# Fitting a nanobody to the helices of a DivIVA domain-containing protein

How can a binder grip a surface where acidic side chains crowd around exposed hydrophobic ones? Covering nonpolar groups is generally favorable, but taking water away from a carboxylate is costly unless a polar partner replaces it. A largely helical site on a DivIVA domain-containing protein from a Candidatus Moranbacteria bacterium poses this problem.

Target sequence: MMTYDIDPNRSFEQNIFFEVKRRAHEQGVTDLNEYLDLVTEVIAEKLDDGVLTKHDDLTQLRSDLEHRFSELGDVTDEY

Starting nanobody: QVQLQESGGGLVQAGGSLRLSCTASGRTIGILSMGWFRQAPGKEREFVATVGWRSGSTDYADSVKGRFTISRDNAKNTVYLQMNSLKPEDTAVYYCAAGVLNLDSPDNFDVYWGQGTQVTVSS

All structures and effects described here are computed, and none has been confirmed by experiment. Numbering is sequential along each chain and follows no antibody scheme. Each step alters the parent, meaning the best binder so far, within its binding loops CDR1, CDR2 and CDR3.

## Ser55→Lys + Leu101→Tyr

What happens when CDR2 gains a positive charge and CDR3 an aromatic ring? The pair is predicted to impair binding. In the parent, Ser55 has no stable partner, while Leu101 rests against target Thr40, Ile43, Ala44 and Leu47. The variant cannot be placed reliably on the target. Tyrosine may crowd that patch, although lysine could also contribute.

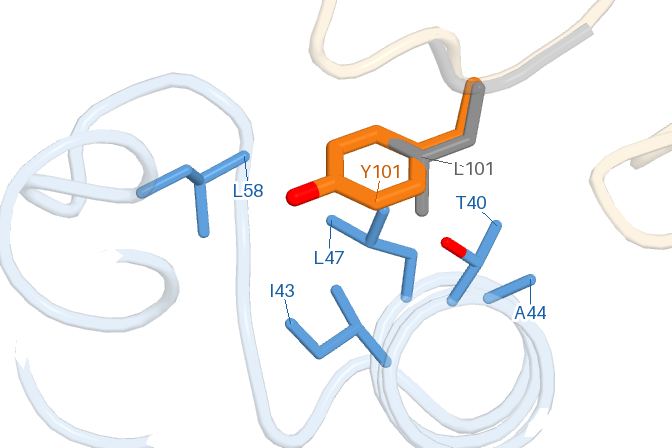
Leu101→Tyr, with the old side chain in gray, the new one in orange, and target residues including Thr40, Ile43, Ala44 and Leu47 in blue. In every panel, a dashed line is a polar contact in that particular model; only those that persist from model to model count as bonds in the text.

## Asn108→Tyr

How does tyrosine fare in place of this CDR3 amide? It is predicted to be harmless, without benefit, so the parent stays. Binder Asn108 touches target Leu58 and hydrogen-bonds to Thr59. Tyrosine instead lies against target Lys54 and Leu58, bonding to the latter's backbone. Binder Leu103 gains contacts while Leu101 and Phe109 lose some, suggesting an even trade.

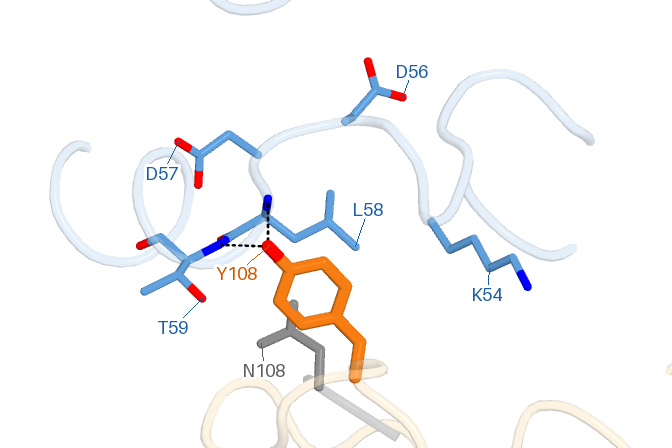
Asn108→Tyr beside target Lys54, Leu58 and Thr59.

## Leu103→Thr

What does a smaller, more polar residue do here in CDR3? Threonine is computed to be unfavorable. The parent's leucine leans on target Thr40 and Arg62, and without it no convincing complex forms. Threonine probably offers too little nonpolar reach.

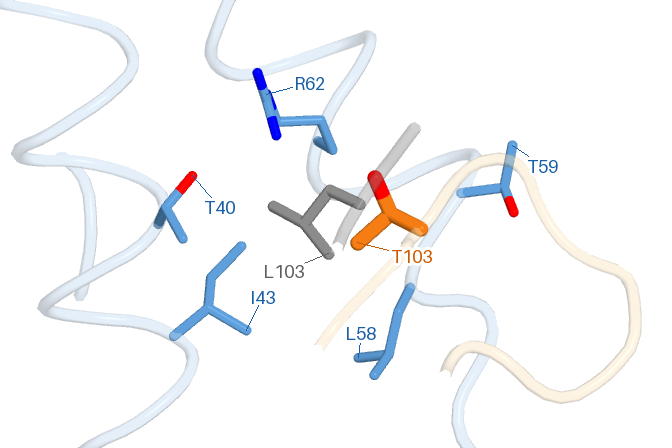
Leu103→Thr among target Thr40, Ile43, Leu58 and Arg62.

## Leu103→Ile + Asn108→Asp

How does CDR3 respond to a leucine isomer and an added acid? Together they are expected to reduce affinity. The binding geometry becomes uncertain. Branching closer to the backbone may spoil the fit against target Thr40 and Arg62, or aspartate may be a poor partner for target Thr59; this step cannot separate the two.

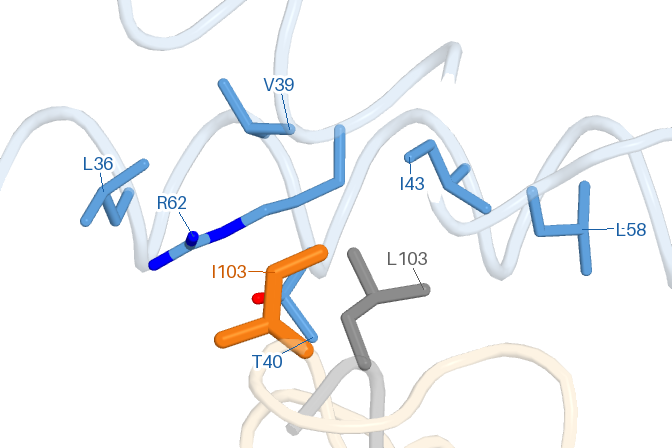
Leu103→Ile with target Thr40, Ile43, Leu58 and Arg62.

## Trp53→Asn + Phe109→Asp

What follows when aromatics in CDR2 and CDR3 become small and polar? The result is predicted to be harmful. Binder Trp53 only grazes target Asp48, whereas Phe109 covers target Leu47, Lys54 and Leu58. Losing that cover plausibly explains why the variant finds no dependable position, though neither substitution is isolated.

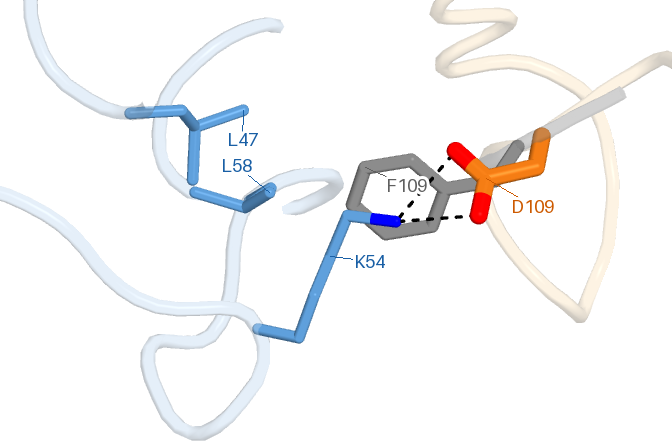
Phe109→Asp facing target Leu47, Lys54 and Leu58.

## Leu101→Ile

Does moving one methyl group in CDR3 matter? It is predicted to diminish binding. Leucine's seat on target Thr40, Ile43, Ala44 and Leu47 gives way to an ill-defined complex. Since the isomers share size and hydrophobic character, shape is the likely cause.

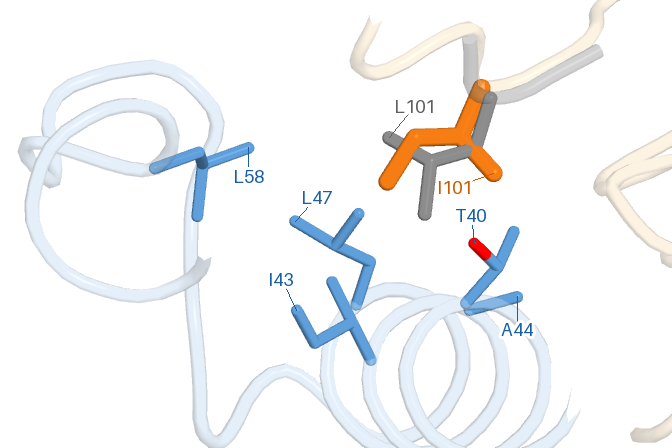
Leu101→Ile against target Thr40, Ile43, Ala44 and Leu47.

## Phe109→Lys

What comes of exchanging this CDR3 ring for a positive charge? Lysine is expected to reduce affinity. Phenylalanine's contacts with target Leu47, Lys54 and Leu58 are replaced by no trustworthy arrangement. Although the target is acidic overall, this corner presents two leucines and a lysine, which probably suit a nonpolar partner.

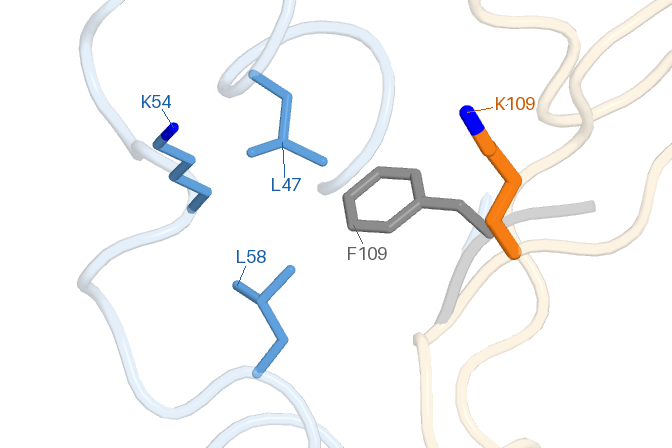
Phe109→Lys near target Leu47, Lys54 and Leu58.

## Leu32→His + Leu103→Asp

How do polar replacements for leucines in CDR1 and CDR3 perform? They are computed to be unfavorable. In the parent, Leu32 meets target Ala44 and Leu47, and Leu103 meets target Thr40 and Arg62. The variant has no clear docking position, perhaps because the pair removes too much hydrophobic surface.

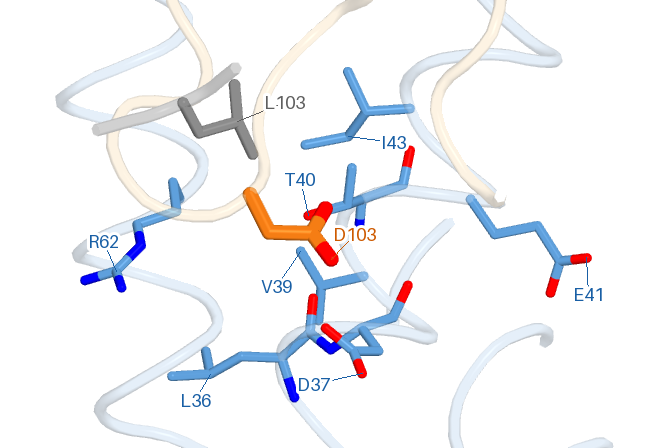
Leu103→Asp, with the variant overlaid on the parent's pose, near target Asp37, Thr40 and Arg62.

## Ile29→Met

What does an unbranched side chain change here in CDR1? Predicted binding is essentially unaltered, and the substitution is not kept. Methionine touches target Asp37, Thr40 and Glu41 just as isoleucine does, suggesting some freedom of shape.

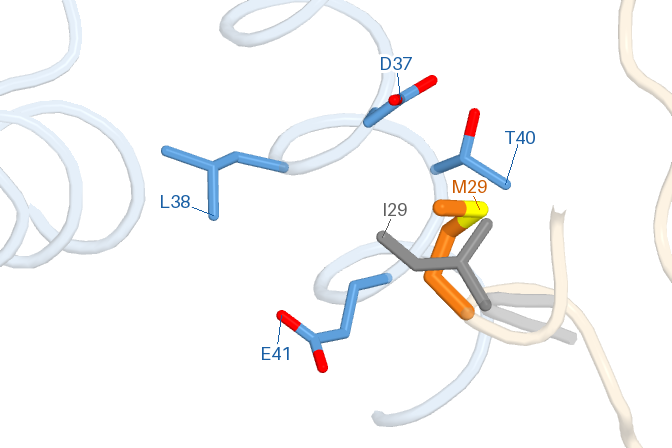
Ile29→Met alongside target Asp37, Thr40 and Glu41.

## Arg54→Ile

What if CDR2 gives up its arginine? The exchange is predicted to be neutral, and the parent stands. Isoleucine preserves the contacts with target Glu45 and Asp48 and adds Ala44, while binder Leu32 loses target Leu47. Despite the neighboring acids, the positive charge appears dispensable in this parent.

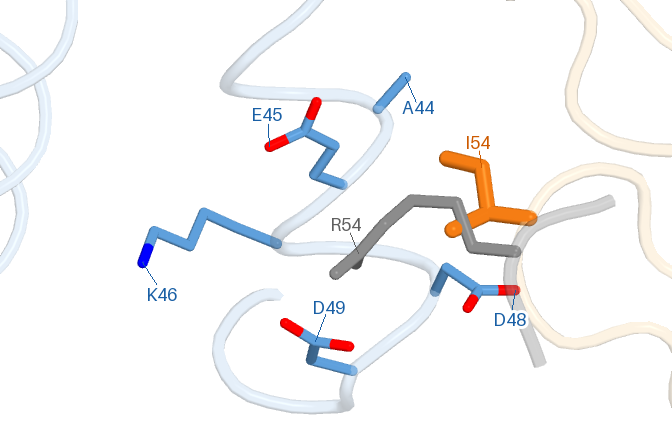
Arg54→Ile beside target Ala44, Glu45 and Asp48.

## Asn108→Phe

How does a purely nonpolar ring behave at this CDR3 position? It is predicted to be harmless but no better, so asparagine remains. Phenylalanine rests on target Leu58 and Thr59, giving up the hydrogen bond to the latter. Packing may compensate, or the bond may contribute little.

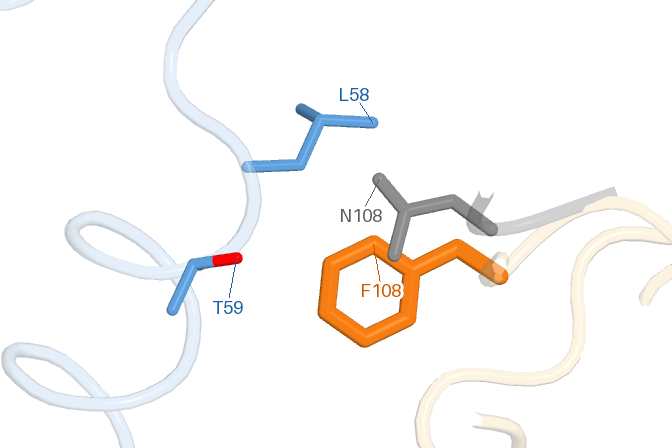
Asn108→Phe with target Leu58 and Thr59.

## Leu32→Val + Leu103→Val

What is the effect of shortening a leucine in both CDR1 and CDR3? Doing so is predicted to impair binding. No reliable complex emerges. Valine stays hydrophobic but may fall short of target Ala44 and Leu47 from binder position 32, of target Thr40 and Arg62 from position 103, or both.

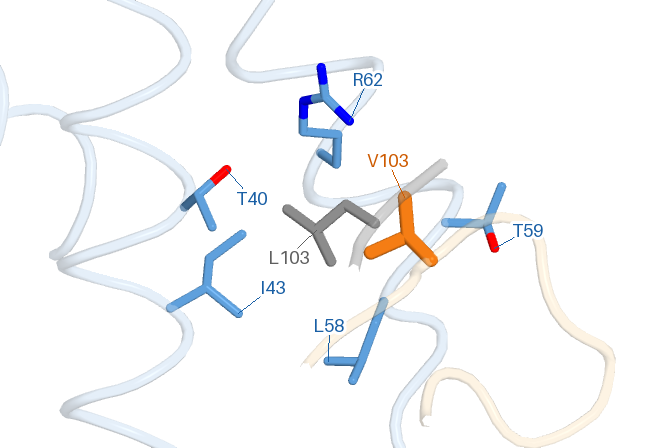
Leu103→Val among target Thr40, Ile43, Leu58 and Arg62.

## Gly30→Phe

How does CDR1 take to a ring in place of glycine? The substitution is predicted to be harmful. Binder Gly30 just brushes target Thr40 and Ala44, and with phenylalanine the binder's placement becomes doubtful. There may be little room, or the loop may need glycine's backbone freedom.

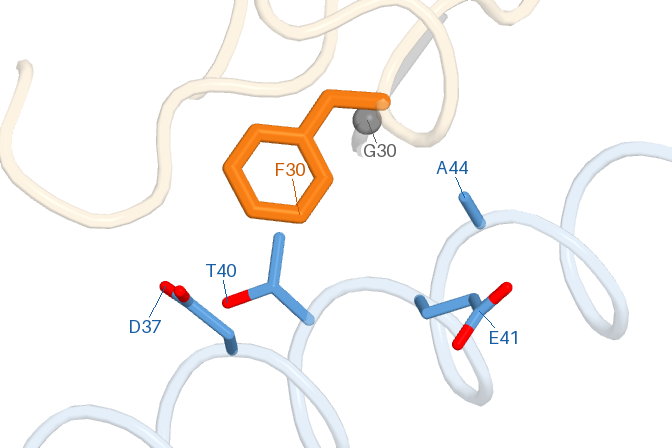
Gly30→Phe near target Asp37, Thr40, Glu41 and Ala44.

## Gly99→Asp

What does an acid near the start of CDR3 do? It is predicted to improve binding, and this variant becomes the parent. Neither glycine nor aspartate holds a consistent contact with the target at this step, so the contacts leave the gain unexplained.

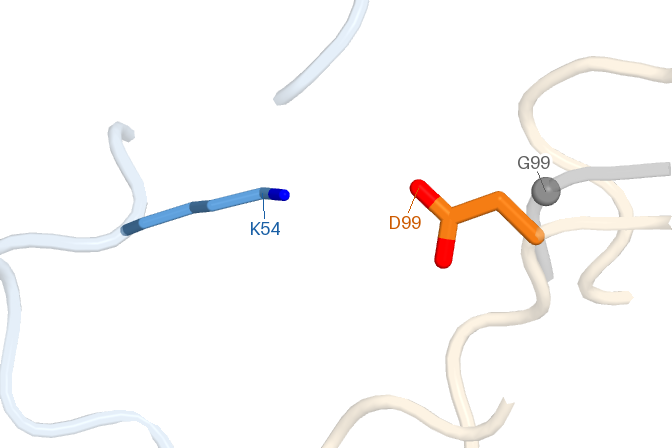
Gly99→Asp shown with target Lys54.

## Leu32→Ile + Ser55→Thr

What results from placing β-branched residues in CDR1 and CDR2? The pair is expected to enhance affinity and is carried forward. Leu32 in the current parent touches only target Ala44, whereas isoleucine also reaches Leu47 and Asp48. Binder Thr55, unlike the unengaged serine, meets target Asp48 and Asp49, hydrogen-bonding to Asp48 through both side chain and backbone.

The backbones of binder Trp53 and Arg54 also bond to target Asp48, and Arg54 forms a salt bridge with target Glu45. Surrounding a carboxylate with donors plausibly repays its loss of water, but neither substitution can take sole credit.

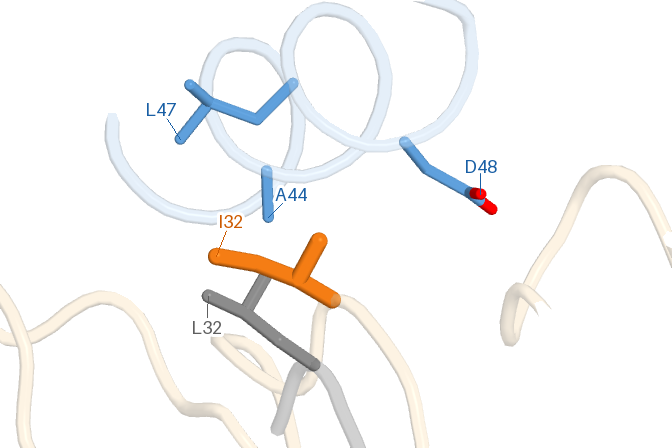
Leu32→Ile against target Ala44, Leu47 and Asp48.

## Arg27→Asn + Leu103→Tyr

How does removing a CDR1 charge combine with adding a CDR3 phenol? The combination is computed to be unfavorable and is dropped. Binder Arg27 forms a salt bridge with target Asp37, while asparagine finds no lasting partner. Tyrosine keeps leucine's contacts with target Thr40 and Arg62, but binder Asp104 loses its bridge to that arginine. Either substitution could be responsible.

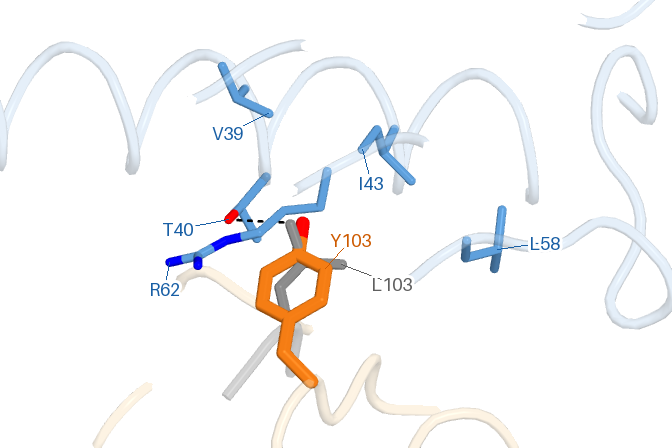
Leu103→Tyr with target Thr40, Ile43, Leu58 and Arg62.

## Leu103→Phe

What about phenylalanine alone at that CDR3 position? It is predicted to boost binding and joins the parent. The ring retains target Thr40 and Arg62 and extends to Ile43 and Leu58, probably burying more hydrophobic surface. Binder Asp104 again loses its bridge to target Arg62, so that loss alone is unlikely to explain the previous step.

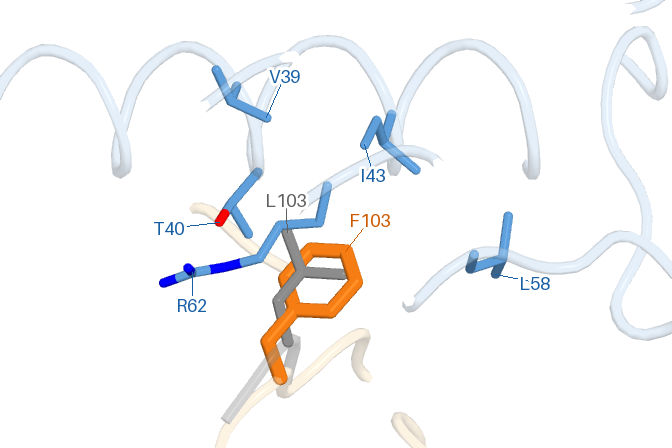
Leu103→Phe among target Thr40, Ile43, Leu58 and Arg62.

## Gly30→Ile + Arg54→Tyr

How do a branched chain in CDR1 and a ring in CDR2 work together? They are predicted to diminish binding sharply, and the parent stays. Where glycine makes only glancing contact, isoleucine presses on target Thr40 and Glu41. Tyrosine keeps arginine's contacts with target Glu45 and Asp48 and adds Glu41 and Ala44. However, binder Arg27 and Ile29 both lose target Asp37, suggesting that the new packing displaces CDR1.

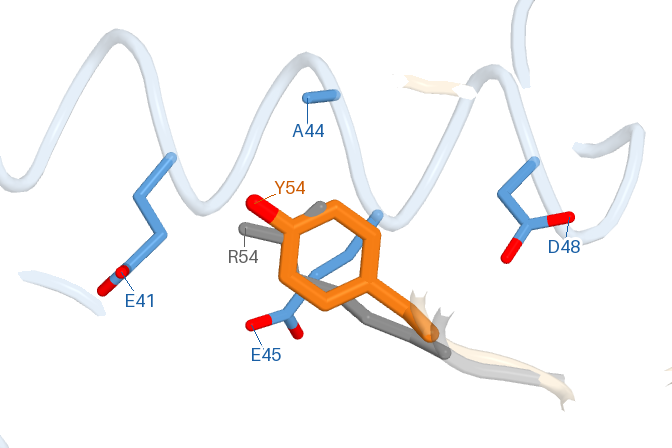
Arg54→Tyr beside target Glu41, Ala44, Glu45 and Asp48.

## Gly52→Ser + Thr55→Val

What if CDR2 gains a hydroxyl at one position and loses one at another? This pair is expected to reduce affinity greatly and is not adopted. Serine hydrogen-bonds to target Asp48, which glycine only skims. Valine retains threonine's packing and backbone bond but cannot make its side-chain bond to that acid. Target Asp48 also loses binder Ile32 and the Trp53 backbone bond, while gaining packing from Arg54. The placement of donors seems to matter, though the two substitutions are not separated.

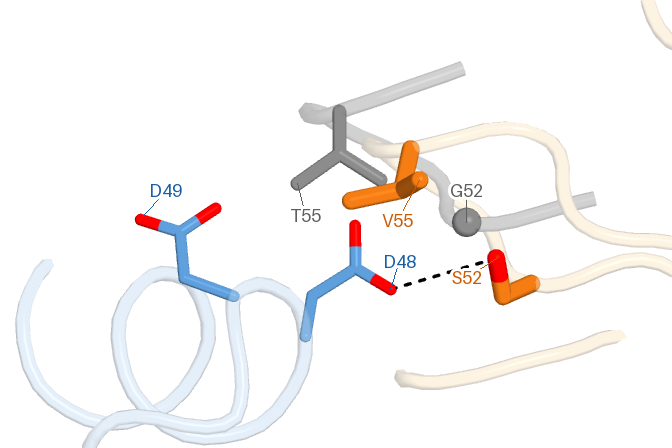
Gly52→Ser + Thr55→Val around target Asp48 and Asp49.

## The resulting design

The best design carries Leu32→Ile + Ser55→Thr + Gly99→Asp + Leu103→Phe and is predicted to bind far better than the starting nanobody. Its confidently modelled interface includes a salt bridge from binder Asp99 to target Lys54, a possible reason for that substitution's earlier benefit.

Final sequence: QVQLQESGGGLVQAGGSLRLSCTASGRTIGIISMGWFRQAPGKEREFVATVGWRTGSTDYADSVKGRFTISRDNAKNTVYLQMNSLKPEDTAVYYCAADVLNFDSPDNFDVYWGQGTQVTVSS

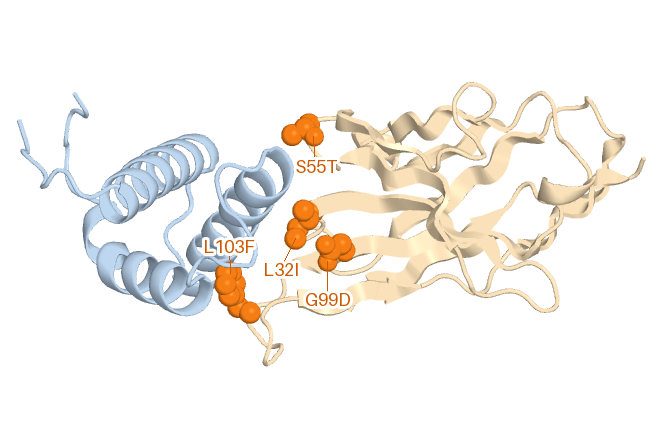
The whole final complex, with the target pale blue, the binder pale orange and side chains that differ from the start as orange spheres.

## What this target wants from a binder

The predictions favor a closely fitted hydrophobic center over target Ile43, Ala44, Leu47 and Leu58. The binder supplies it with leucine at 101, phenylalanines at 103 and 109, and isoleucine at 32, the last tested only alongside Thr55.

Around that center, they favor well-placed polar partners: the binder's Thr55 hydroxyl and CDR2 backbone for target Asp48, binder Arg27 for target Asp37, and binder Asp99 for target Lys54. The starting binder tolerates methionine at 29, isoleucine at 54, and tyrosine or phenylalanine at 108, without predicted gain.

The predictions disfavor reshaping binder Leu101, putting a charge at 109, using small or β-branched residues at 103, adding bulk at Gly30, and altering Gly52 and Thr55 together. Several of these warnings rest partly or wholly on paired substitutions, so the firmest come from Leu101→Ile, Phe109→Lys, Leu103→Thr and Gly30→Phe, each tested alone.